The target, a polymorphic toxin-type HINT domain-containing protein from Actinomycetes (possibly one domain of it): VDAADLRAGQWLRTSAGTHVQISATRQWTEPAQVHNLTIDDIHTYYVVAGNTPVLVHNCTTDLYRVSPIDRGSSELDHGLDPRNHPLDFDEGLDGSAYFGNRARVEDYASQHRDSHGQGFKVAVPTKWLRKNNIEPIEDFLNEGAVEYAIPSHLFDEFNTFPRTPWKPGGA

The starting binder, a 115-residue nanobody: QVQLVESGGGLVQAGGSLRLSCAASGFTVSRYIIAWYRQAPGKEREWVAAIYPTGGFRKYADSVKGRFTISRDNAKNTVYLQMNSLKPEDTAVYYCYVKIKNEYWGQGTQVTVSA

Modelled complex:
């Protein structure tokens, strides 16, 4: 359950394995790091269940990509274009644009500096990924790295999610 | 059911070539990272090569770079390992591997390189 979908009366499982009931929800800017994992792609919210703040996972997942160099900044500026992602089983083209978490795309970009240029990330609602059965593909050769395949029939909706520039190896 | 079946192993003299095949069923090879591993007698299983969905991106262990080429034929749902300039230290059972939710291994194919 995404943090944005939480409502008073619902039950949460705590990290200690107990259950607490949500008594109210509030949104505020989070200034602090969490201790469970060092993951750049997770945004964390607290909700209050009675007098107990309960840590919940964020409502978005950051998906990263570096564009082929001949596309310039077009994918950052205008979003994904289905014409760049044809469906052709004989050529191994599945009609999808591939993204990854930061770890996967850092690895990819380091080996493709001459062929790929503009990096960017997309803040994708985590619920949207689950609804569309877009599951992470684990990169078992790079611990913590995953890929996501975004099929072209979903590009119209995917392109509405926030995109920001991102540079591999930097900020 | 996800299945991986390796073939193409055998005995070859040093300097020779072999092509291994990994026929997959129950999933589409172009949508997942597919890897070859090998295990020599008395050693731990080690990674050899991988092919990624994105752009046919390929990775190789340092010991095989320039000699081995991983590829796939999506119409046949099959991944290949072309092994050239074989050395006796390439002697091993070669396994095809994919991780979807679970790990899946083939049963392996023996490659023996004689001096």
């Amino acid at each position: 359950v995404d943090a944005a979908d939480l409502r008073a009366g619902q039950w949460l499982r705590t990290s200690a394995g107990t259950h607490v009931q949500i008594s109210a929800t509030r949104q505020w800017t989070e200034p602090a790091q969490v201790h469970n994992l060092t993951i750049d792609d997770i945004h964390t919210y607290y909700v209050v269940a009675g007098n107990t703040p309960v840590l919940v996972h964020n409502c978005t997942t950051d998906l990263y990509r570096v564009s082929p160099i001949d596309r310039g900044s077009s994918e950052l500026d205008h979003g994904l274009d289905p014409r760049n992602h044809p469906l052709d089983f004989d050529e191994g083209l599945d009609g999808s644009a591939y993204f990854g978490n930061r770890a996967r795309v850092e690895d990819y970009a380091s080996q493709h500096r001459d062929s790929h240029g503009q990096g960017f990330k997309v803040a994708v609602p985590t619920k949207w990924l689950r609804k569309n059965n877009i599951e992470p593909i684990e990169d078992f050769l790079n611990e913590g790295a995953v890929e996501y395949a975004i099929p072209s029939h979903l590009f119209d909706e995917f392109n509405t999610f926030p995109r920001t520039p991102w540079k591999p190896g930097g900020a | 059911q996800v299945q991986l079946v390796e073939s193409g192993g055998g005995l070859v003299q040093a300097g020779g070539s072999l092509r291994l095949s990994c026929a997959a069923s129950g999933f589409t090879v172009s949508r997942y990272i597919i890897a070859w591993y090998r295990q020599a007698p008395g050693k731990e299983r080690e990674w050899v090569a991988a092919i990624y969905p994105t752009g046919g991106f390929r990775k190789y262990a340092d010991s095989v770079k320039g000699r081995f080429t991983i590829s796939r034929d999506n119409a046949k749902n099959t991944v290949y390992l072309q092994m050239n300039s074989l050395k006796p230290e390439d002697t091993a059972v070669y396994y095809c591997y994919v991780k979807i939710k679970n790990e899946y291994w083939g049963q392996g194919t023996q490659v023996t390189v004689s001096a």

The site combined a target helix bearing Arg104, Asp107, Tyr108 and Gln111, strands bearing Tyr98 and Glu147, and a loop in which acidic Glu138 and Asp139 lay among hydrophobic Ile137, Phe140 and Leu141. Of the binder's three variable loops, CDR2 faced the helix and Tyr98, while CDR1 and CDR3 met the target loop. From the binder's framework, Trp47 rested on target Leu141 and Asn74 on target Gly92.

Residues are numbered sequentially along each chain, not by an antibody scheme. None of these binders was made or assayed; all structures and binding effects are predictions. Each trial mutated the parent, meaning the best design up to that point.

Trial 1 combined A50V in CDR2 with K99W in CDR3, and the variant was predicted to bind worse than the parent. Binder Ala50 had only grazed target Leu141, whereas binder Lys99 had formed a salt bridge with target Glu138. Tryptophan cannot replace that charge pair, a plausible cost, but the variant could not be placed reliably and neither mutation was tried alone.

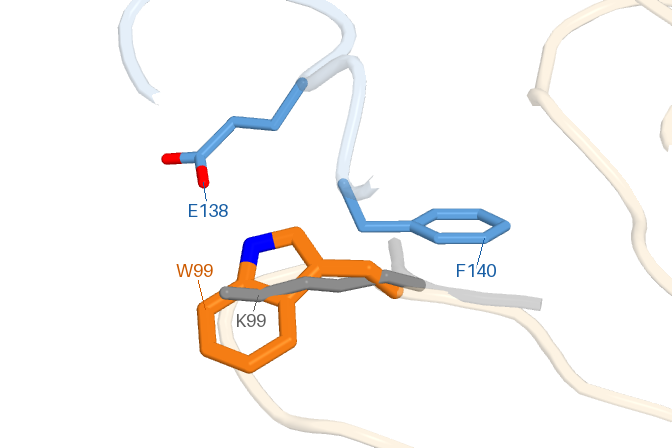
K99W beside target Glu138 and Phe140, with the old side chain in gray, the new one in orange and target residues in blue. Here and below, any dashes link polar atoms that lie close in one sampled model; the discussion ignores those that don't recur across predictions.

Trial 2 paired F57L in CDR2 with K101R in CDR3 and ranked below the parent for predicted binding. Binder Phe57 had lain against target Arg104, Tyr108, Gln111 and His112, while binder Lys101 had no lasting partner. Leucine may have covered that surface less well, though no dependable model of the complex emerged to show it.

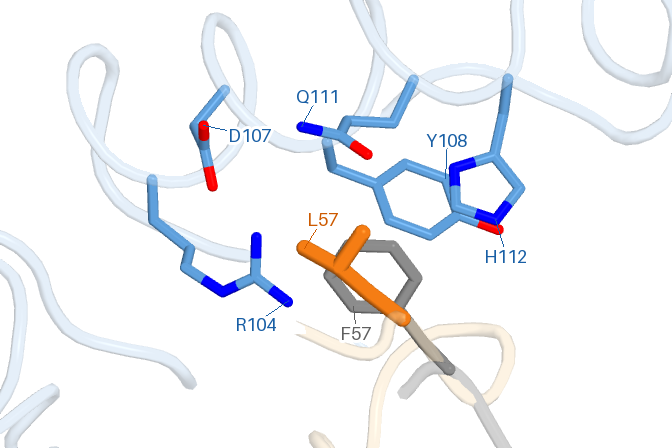
F57L among target Arg104, Asp107, Tyr108, Gln111 and His112.

In trial 3, Y52F appeared to leave the modelled affinity lower. This CDR2 tyrosine had touched target Arg104 and Asp139 and formed a hydrogen bond with the latter. Phenylalanine keeps the ring and removes only the hydroxyl, yet the binder's placement became uncertain, suggesting that the bond to the carboxylate helped anchor it.

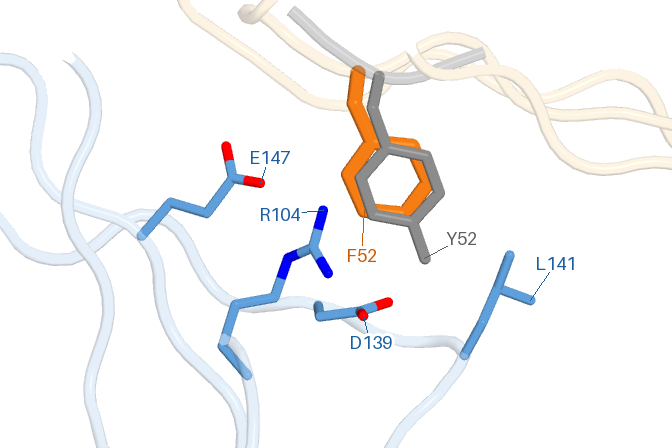
Y52F with target Arg104, Asp139, Leu141 and Glu147.

Trial 4 put Y52T and Y97D on the binder, and predicted binding went down. Threonine was probably too short to reach target Asp139 as binder Tyr52 had. In CDR3, aspartate put a charge where the Tyr97 ring had leaned on target Phe140. Either change could explain why no convincing complex was found.

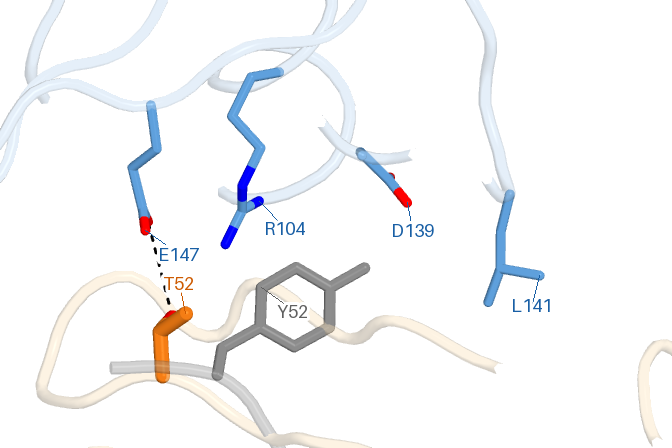
Y52T near target Arg104, Asp139, Leu141 and Glu147.

Trial 5, A50N with Y52A, gave a binder expected to hold more loosely than the parent. Alanine removed both the ring that met target Arg104 and the hydroxyl that bonded to target Asp139. Asparagine, a polar group introduced near target Leu141, apparently did not compensate, and the binding geometry was unresolved.

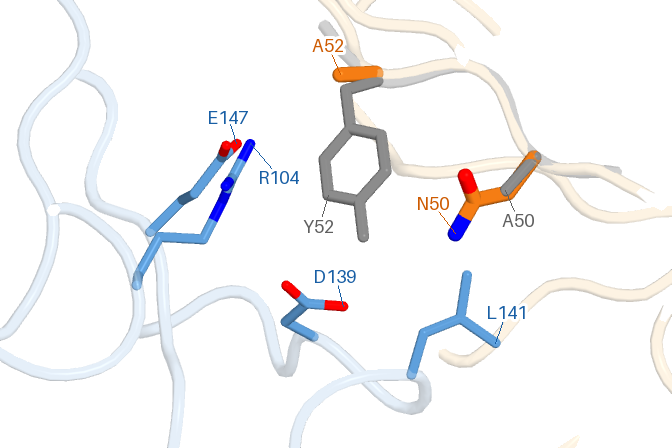
Y52A and A50N laid onto the parent's pose, with target Arg104, Asp139, Leu141 and Glu147.

For R31M in trial 6, the computed effect on binding was negative. Binder Arg31, in CDR1, had merely brushed target Asp94, Tyr98 and Ile137, and the variant had no trustworthy placement. Such light contacts did not explain the result, although losing a positive charge near an aspartate may have contributed.

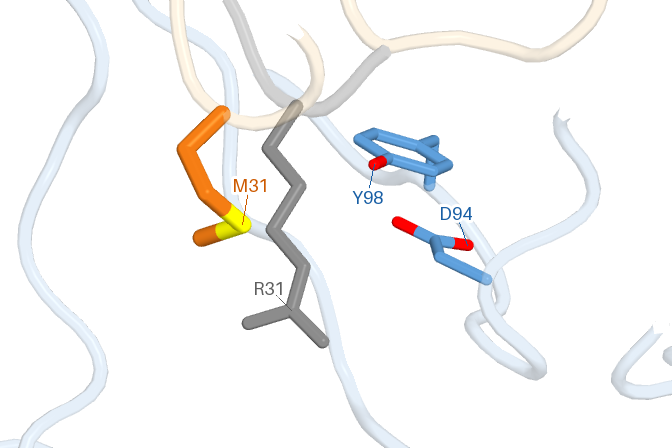
R31M beside target Asp94 and Tyr98.

Trial 7 introduced F57Q, and the variant was predicted to bind far better. Where phenylalanine had simply rested against the target, glutamine formed hydrogen bonds to target Arg104 and Gln111 while still touching Tyr108 and His112. An amide can both donate and accept hydrogen bonds, which probably suited this polar surface better than phenylalanine or leucine did.

Elsewhere, the backbone of binder Ser30 gained a hydrogen bond to target Tyr98, and binder Tyr32 and Pro53 settled against target Ile137 and Glu147, respectively. This variant became the parent.

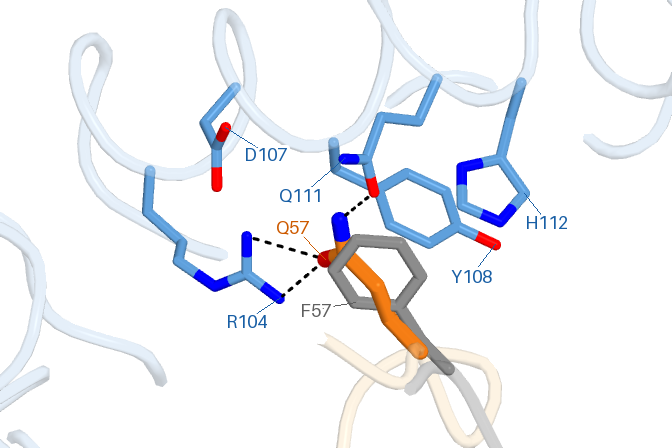
F57Q among target Arg104, Asp107, Tyr108, Gln111 and His112.

Trial 8 made two CDR1 mutations, Y32I and A35H, and ranked far below the new parent for predicted binding. Binder Tyr32 had contacted target Ile137, and binder Ala35 had sat against target Phe140. Removing the first ring or crowding the phenylalanine with histidine could each have hurt, but there was no reliable structure to inspect.

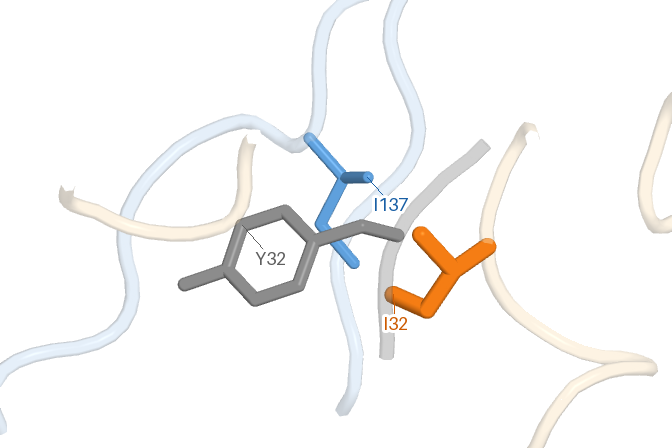
Y32I next to target Ile137.

In trial 9, P53Y and T54F in CDR2 appeared to leave the modelled affinity far lower. Binder Tyr53 kept proline's contact with target Tyr98 and traded Glu147 for Ile137 and Ala149. Binder Phe54 spread across target Tyr98, Phe99, Arg104, Val105, Tyr108 and Glu147, but lacked threonine's side-chain hydrogen bond to Glu147.

Although binder Ile33 also reached that glutamate, binder Ser30 lost its bond to target Tyr98 and binder Asn74 left target Gly92. Two bulky rings, without proline's rigidity, may have shifted the binder. Broader local contact need not mean a better overall fit.

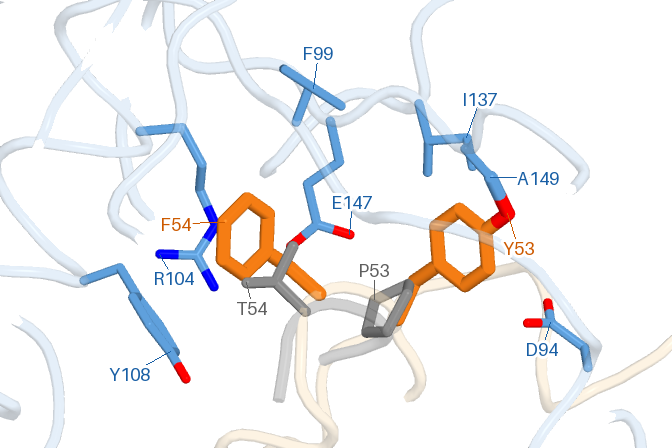
T54F and P53Y with target Asp94, Phe99, Arg104, Tyr108, Ile137, Glu147 and Ala149.

Trial 10 placed Y52S on the binder, and predicted binding fell sharply. The variant found no well-defined position on the target. Serine offers a hydroxyl without tyrosine's reach, so, read alongside Y52F, this suggested that target Arg104 and Asp139 were best served by the ring and hydroxyl together.

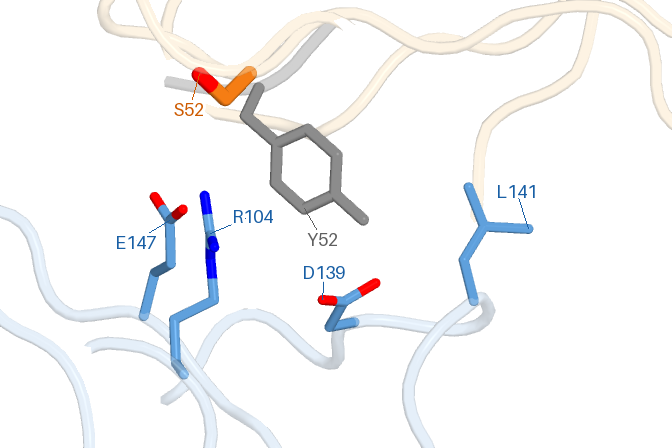
Y52S laid onto the parent's pose, with target Arg104, Asp139, Leu141 and Glu147.

Trial 11, S30R with K59R, gave a binder expected to hold more tightly. In CDR1, Arg30 lay along target Asp94 and Tyr98, replacing serine's backbone bond to Tyr98; a long, positive side chain suits acidic and aromatic neighbors. In CDR2, Arg59 gave up lysine's salt bridge to target Asp107 and made only glancing contacts.

Binder framework residue Ala75 gained a backbone-to-backbone hydrogen bond with target Glu91, while binder Thr54 lost its backbone bond to target Glu147. This trial alone could not divide the credit, and both mutations were carried forward.

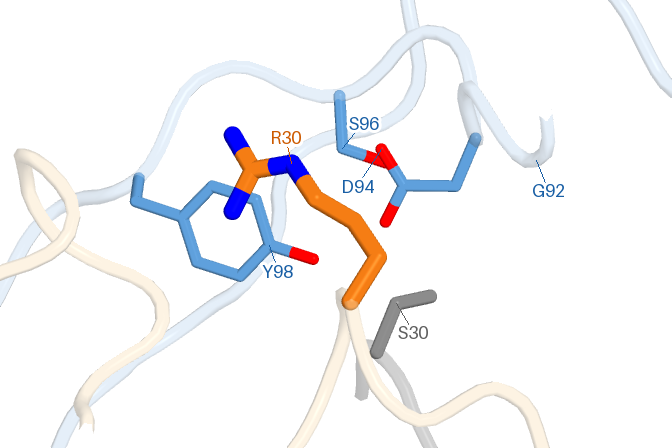
S30R with target Gly92, Asp94, Ser96 and Tyr98.

For G55E in trial 12, the computed effect on binding was unfavorable. This CDR2 position only skimmed target Tyr108 before and after, so the contacts offered no explanation. Glycine permits backbone shapes that other residues resist, and the loop may have relied on that freedom.

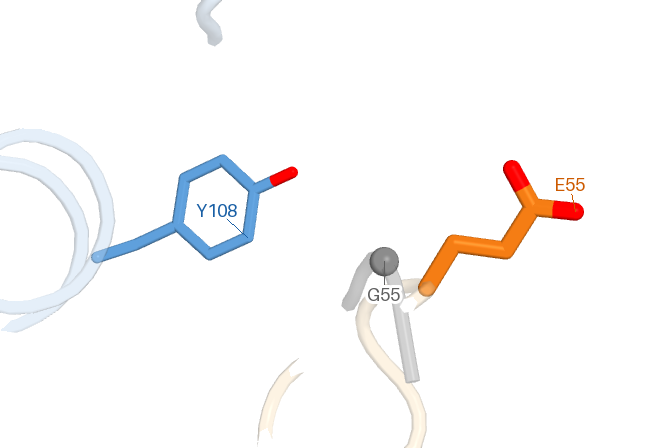
G55E near target Tyr108.

Trial 13 made A35L, and the variant was predicted to bind far worse. Leucine met target Leu141 instead of Phe140. Binder Ile33 also lost contact with Phe140, and binder Lys99 no longer packed against target Glu138, although binder Thr54 regained its backbone bond to target Glu147. A larger residue probably left the target's phenylalanine too little room, which would fit A35H too.

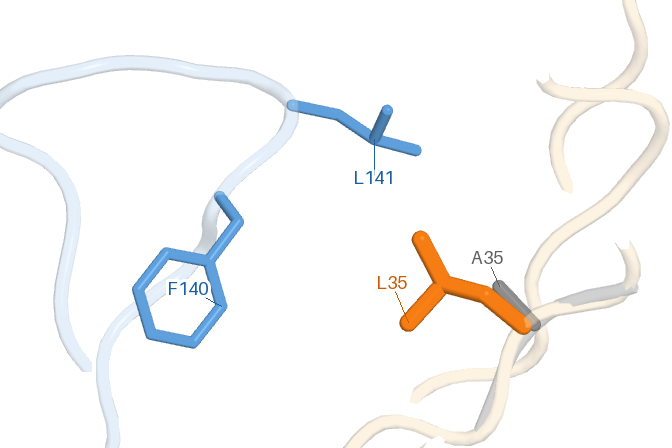
A35L beside target Phe140 and Leu141.

Trial 14, the reversion R30S, ranked far below the parent for predicted binding. Arginine's contacts with target Asp94 and Tyr98 gave way to faint ones with Gly92 and Tyr98. Binder Thr54 picked up target Tyr98, but binder Ala75 lost both its bond and its packing with target Glu91. Because binder Arg59 stayed, this isolated Arg30 and pointed to it as the source of the gain in trial 11.

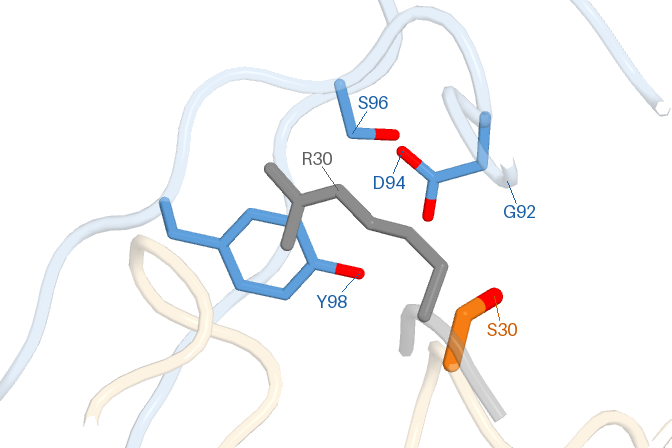
R30S with target Gly92, Asp94, Ser96 and Tyr98.

In trial 15, Y97F seemed to leave the modelled affinity about where it was, and the parent was kept. Either ring rested on target Phe140. The hydroxyl therefore looked dispensable here, unlike the one on binder Tyr52, which had a hydrogen-bonding partner on the target.

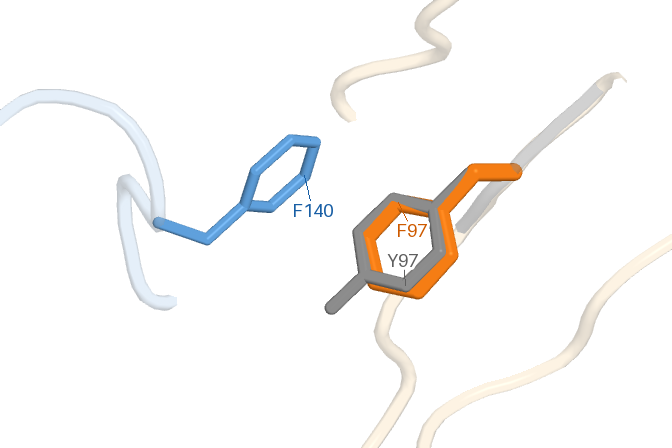
Y97F against target Phe140.

Trial 16 put Y32L on the binder, and predicted binding dropped steeply. Leucine scarcely reached target Ile137, where tyrosine had made firm contact. Binder Arg30 also came away from target Tyr98, and binder Ala75 from target Glu91, suggesting that the ring helped position this whole edge of the interface.

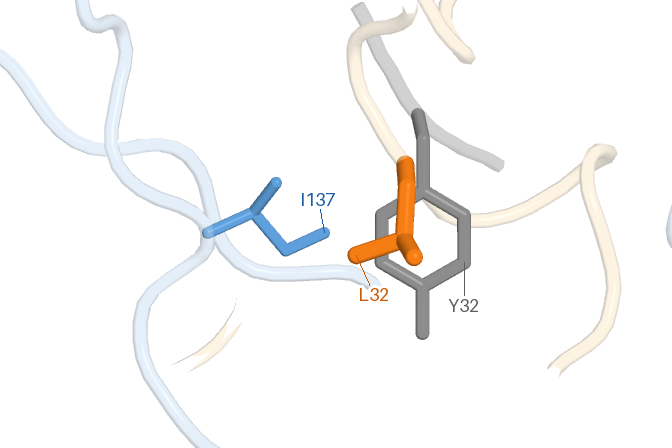
Y32L next to target Ile137.

Trial 17, T28D in CDR1 with G55I in CDR2, gave a binder expected to hold far more loosely. The original residues had been only marginally in touch with target Gly92 and Tyr108, respectively, and the variant could not be positioned with confidence. The contacts left the loss unexplained, though it was consistent with a preference for glycine at binder position 55.

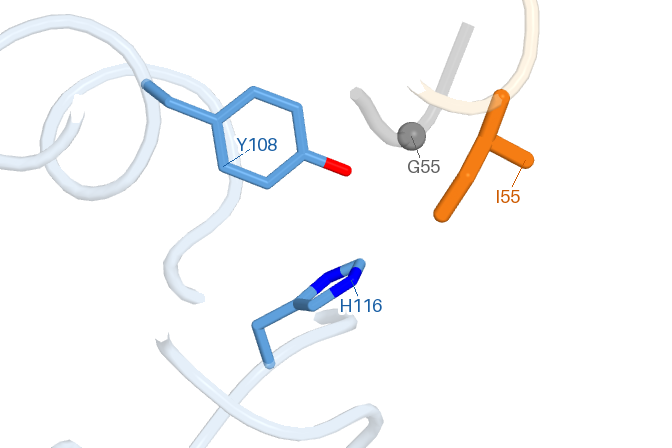
G55I near target Tyr108 and His116.

For T54L with Y97H in trial 18, the computed effect on binding was positive, and both were kept. Binder Thr54 had touched target Tyr108 and bonded to Glu147 through its side chain. Leucine nestled among target Tyr98, Phe99, Arg104, Tyr108 and Glu147, with a backbone hydrogen bond to the glutamate. It may have filled this largely aromatic pocket without the bulk of the pair in trial 9.

Binder His97 preserved the ring contact with target Phe140. Binder Arg59 gained a salt bridge to target Asp139, while binder Lys99 lost its packing against target Glu138 but remained paired with its charge. Neither mutation was tried alone, so the gain belonged to the pair.

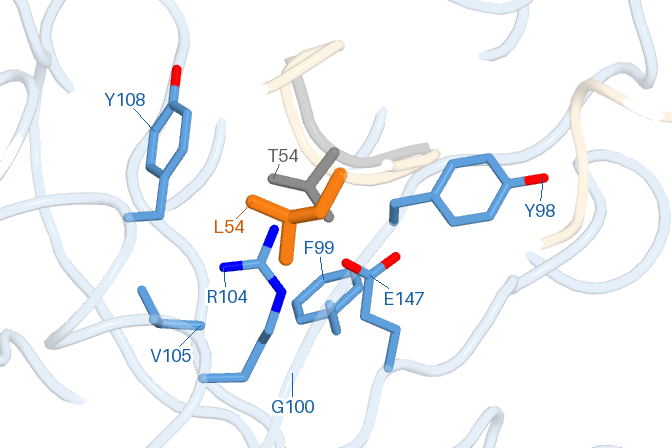
T54L among target Tyr98, Phe99, Gly100, Arg104, Val105, Tyr108 and Glu147.

The best design carried S30R, T54L, F57Q, K59R and Y97H. It had a confidently modelled interface and was predicted to bind far better than the starting nanobody.

Its sequence: QVQLVESGGGLVQAGGSLRLSCAASGFTVRRYIIAWYRQAPGKEREWVAAIYPLGGQRRYADSVKGRFTISRDNAKNTVYLQMNSLKPEDTAVYYCHVKIKNEYWGQGTQVTVSA

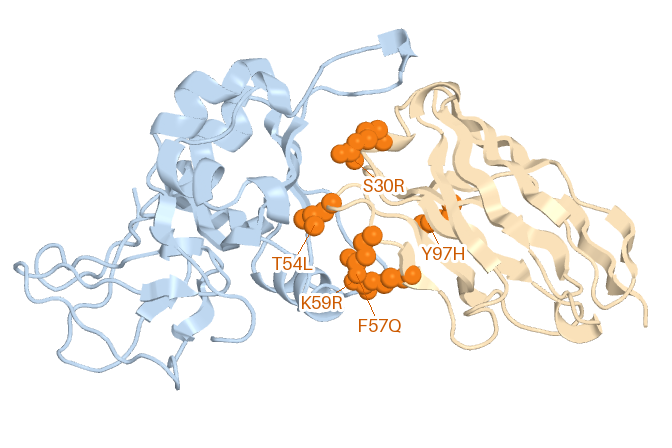
The whole final complex, with the target in pale blue, the binder in pale orange and side chains that differ from the start as orange spheres.

Taken together, the predictions favored a CDR2 that answered polar target residues with hydrogen bonds: tyrosine at binder position 52 for target Asp139, and glutamine at 57 for target Arg104 and Gln111. In CDR1 they favored arginine at 30 against target Tyr98 and tyrosine at 32, both of which seemed to support the framework's backbone bond to target Glu91.

Around target Phe140, the preferred binder residues were a small alanine at 35 and a ring at 97, where tyrosine's hydroxyl was unnecessary. Leucine at 54, facing the target's aromatic pocket, was favored in combination with histidine at 97. Positive residues at binder positions 59 and 99 paired with target Asp107, Asp139 and Glu138, though their individual worth was not established.

The predictions argued against replacing binder Tyr52, Tyr32, Arg30 or Arg31, enlarging Ala35 or Gly55, and installing large rings at 53 and 54 together. Even positions with little direct contact deserved caution, since changes there could still lower predicted binding.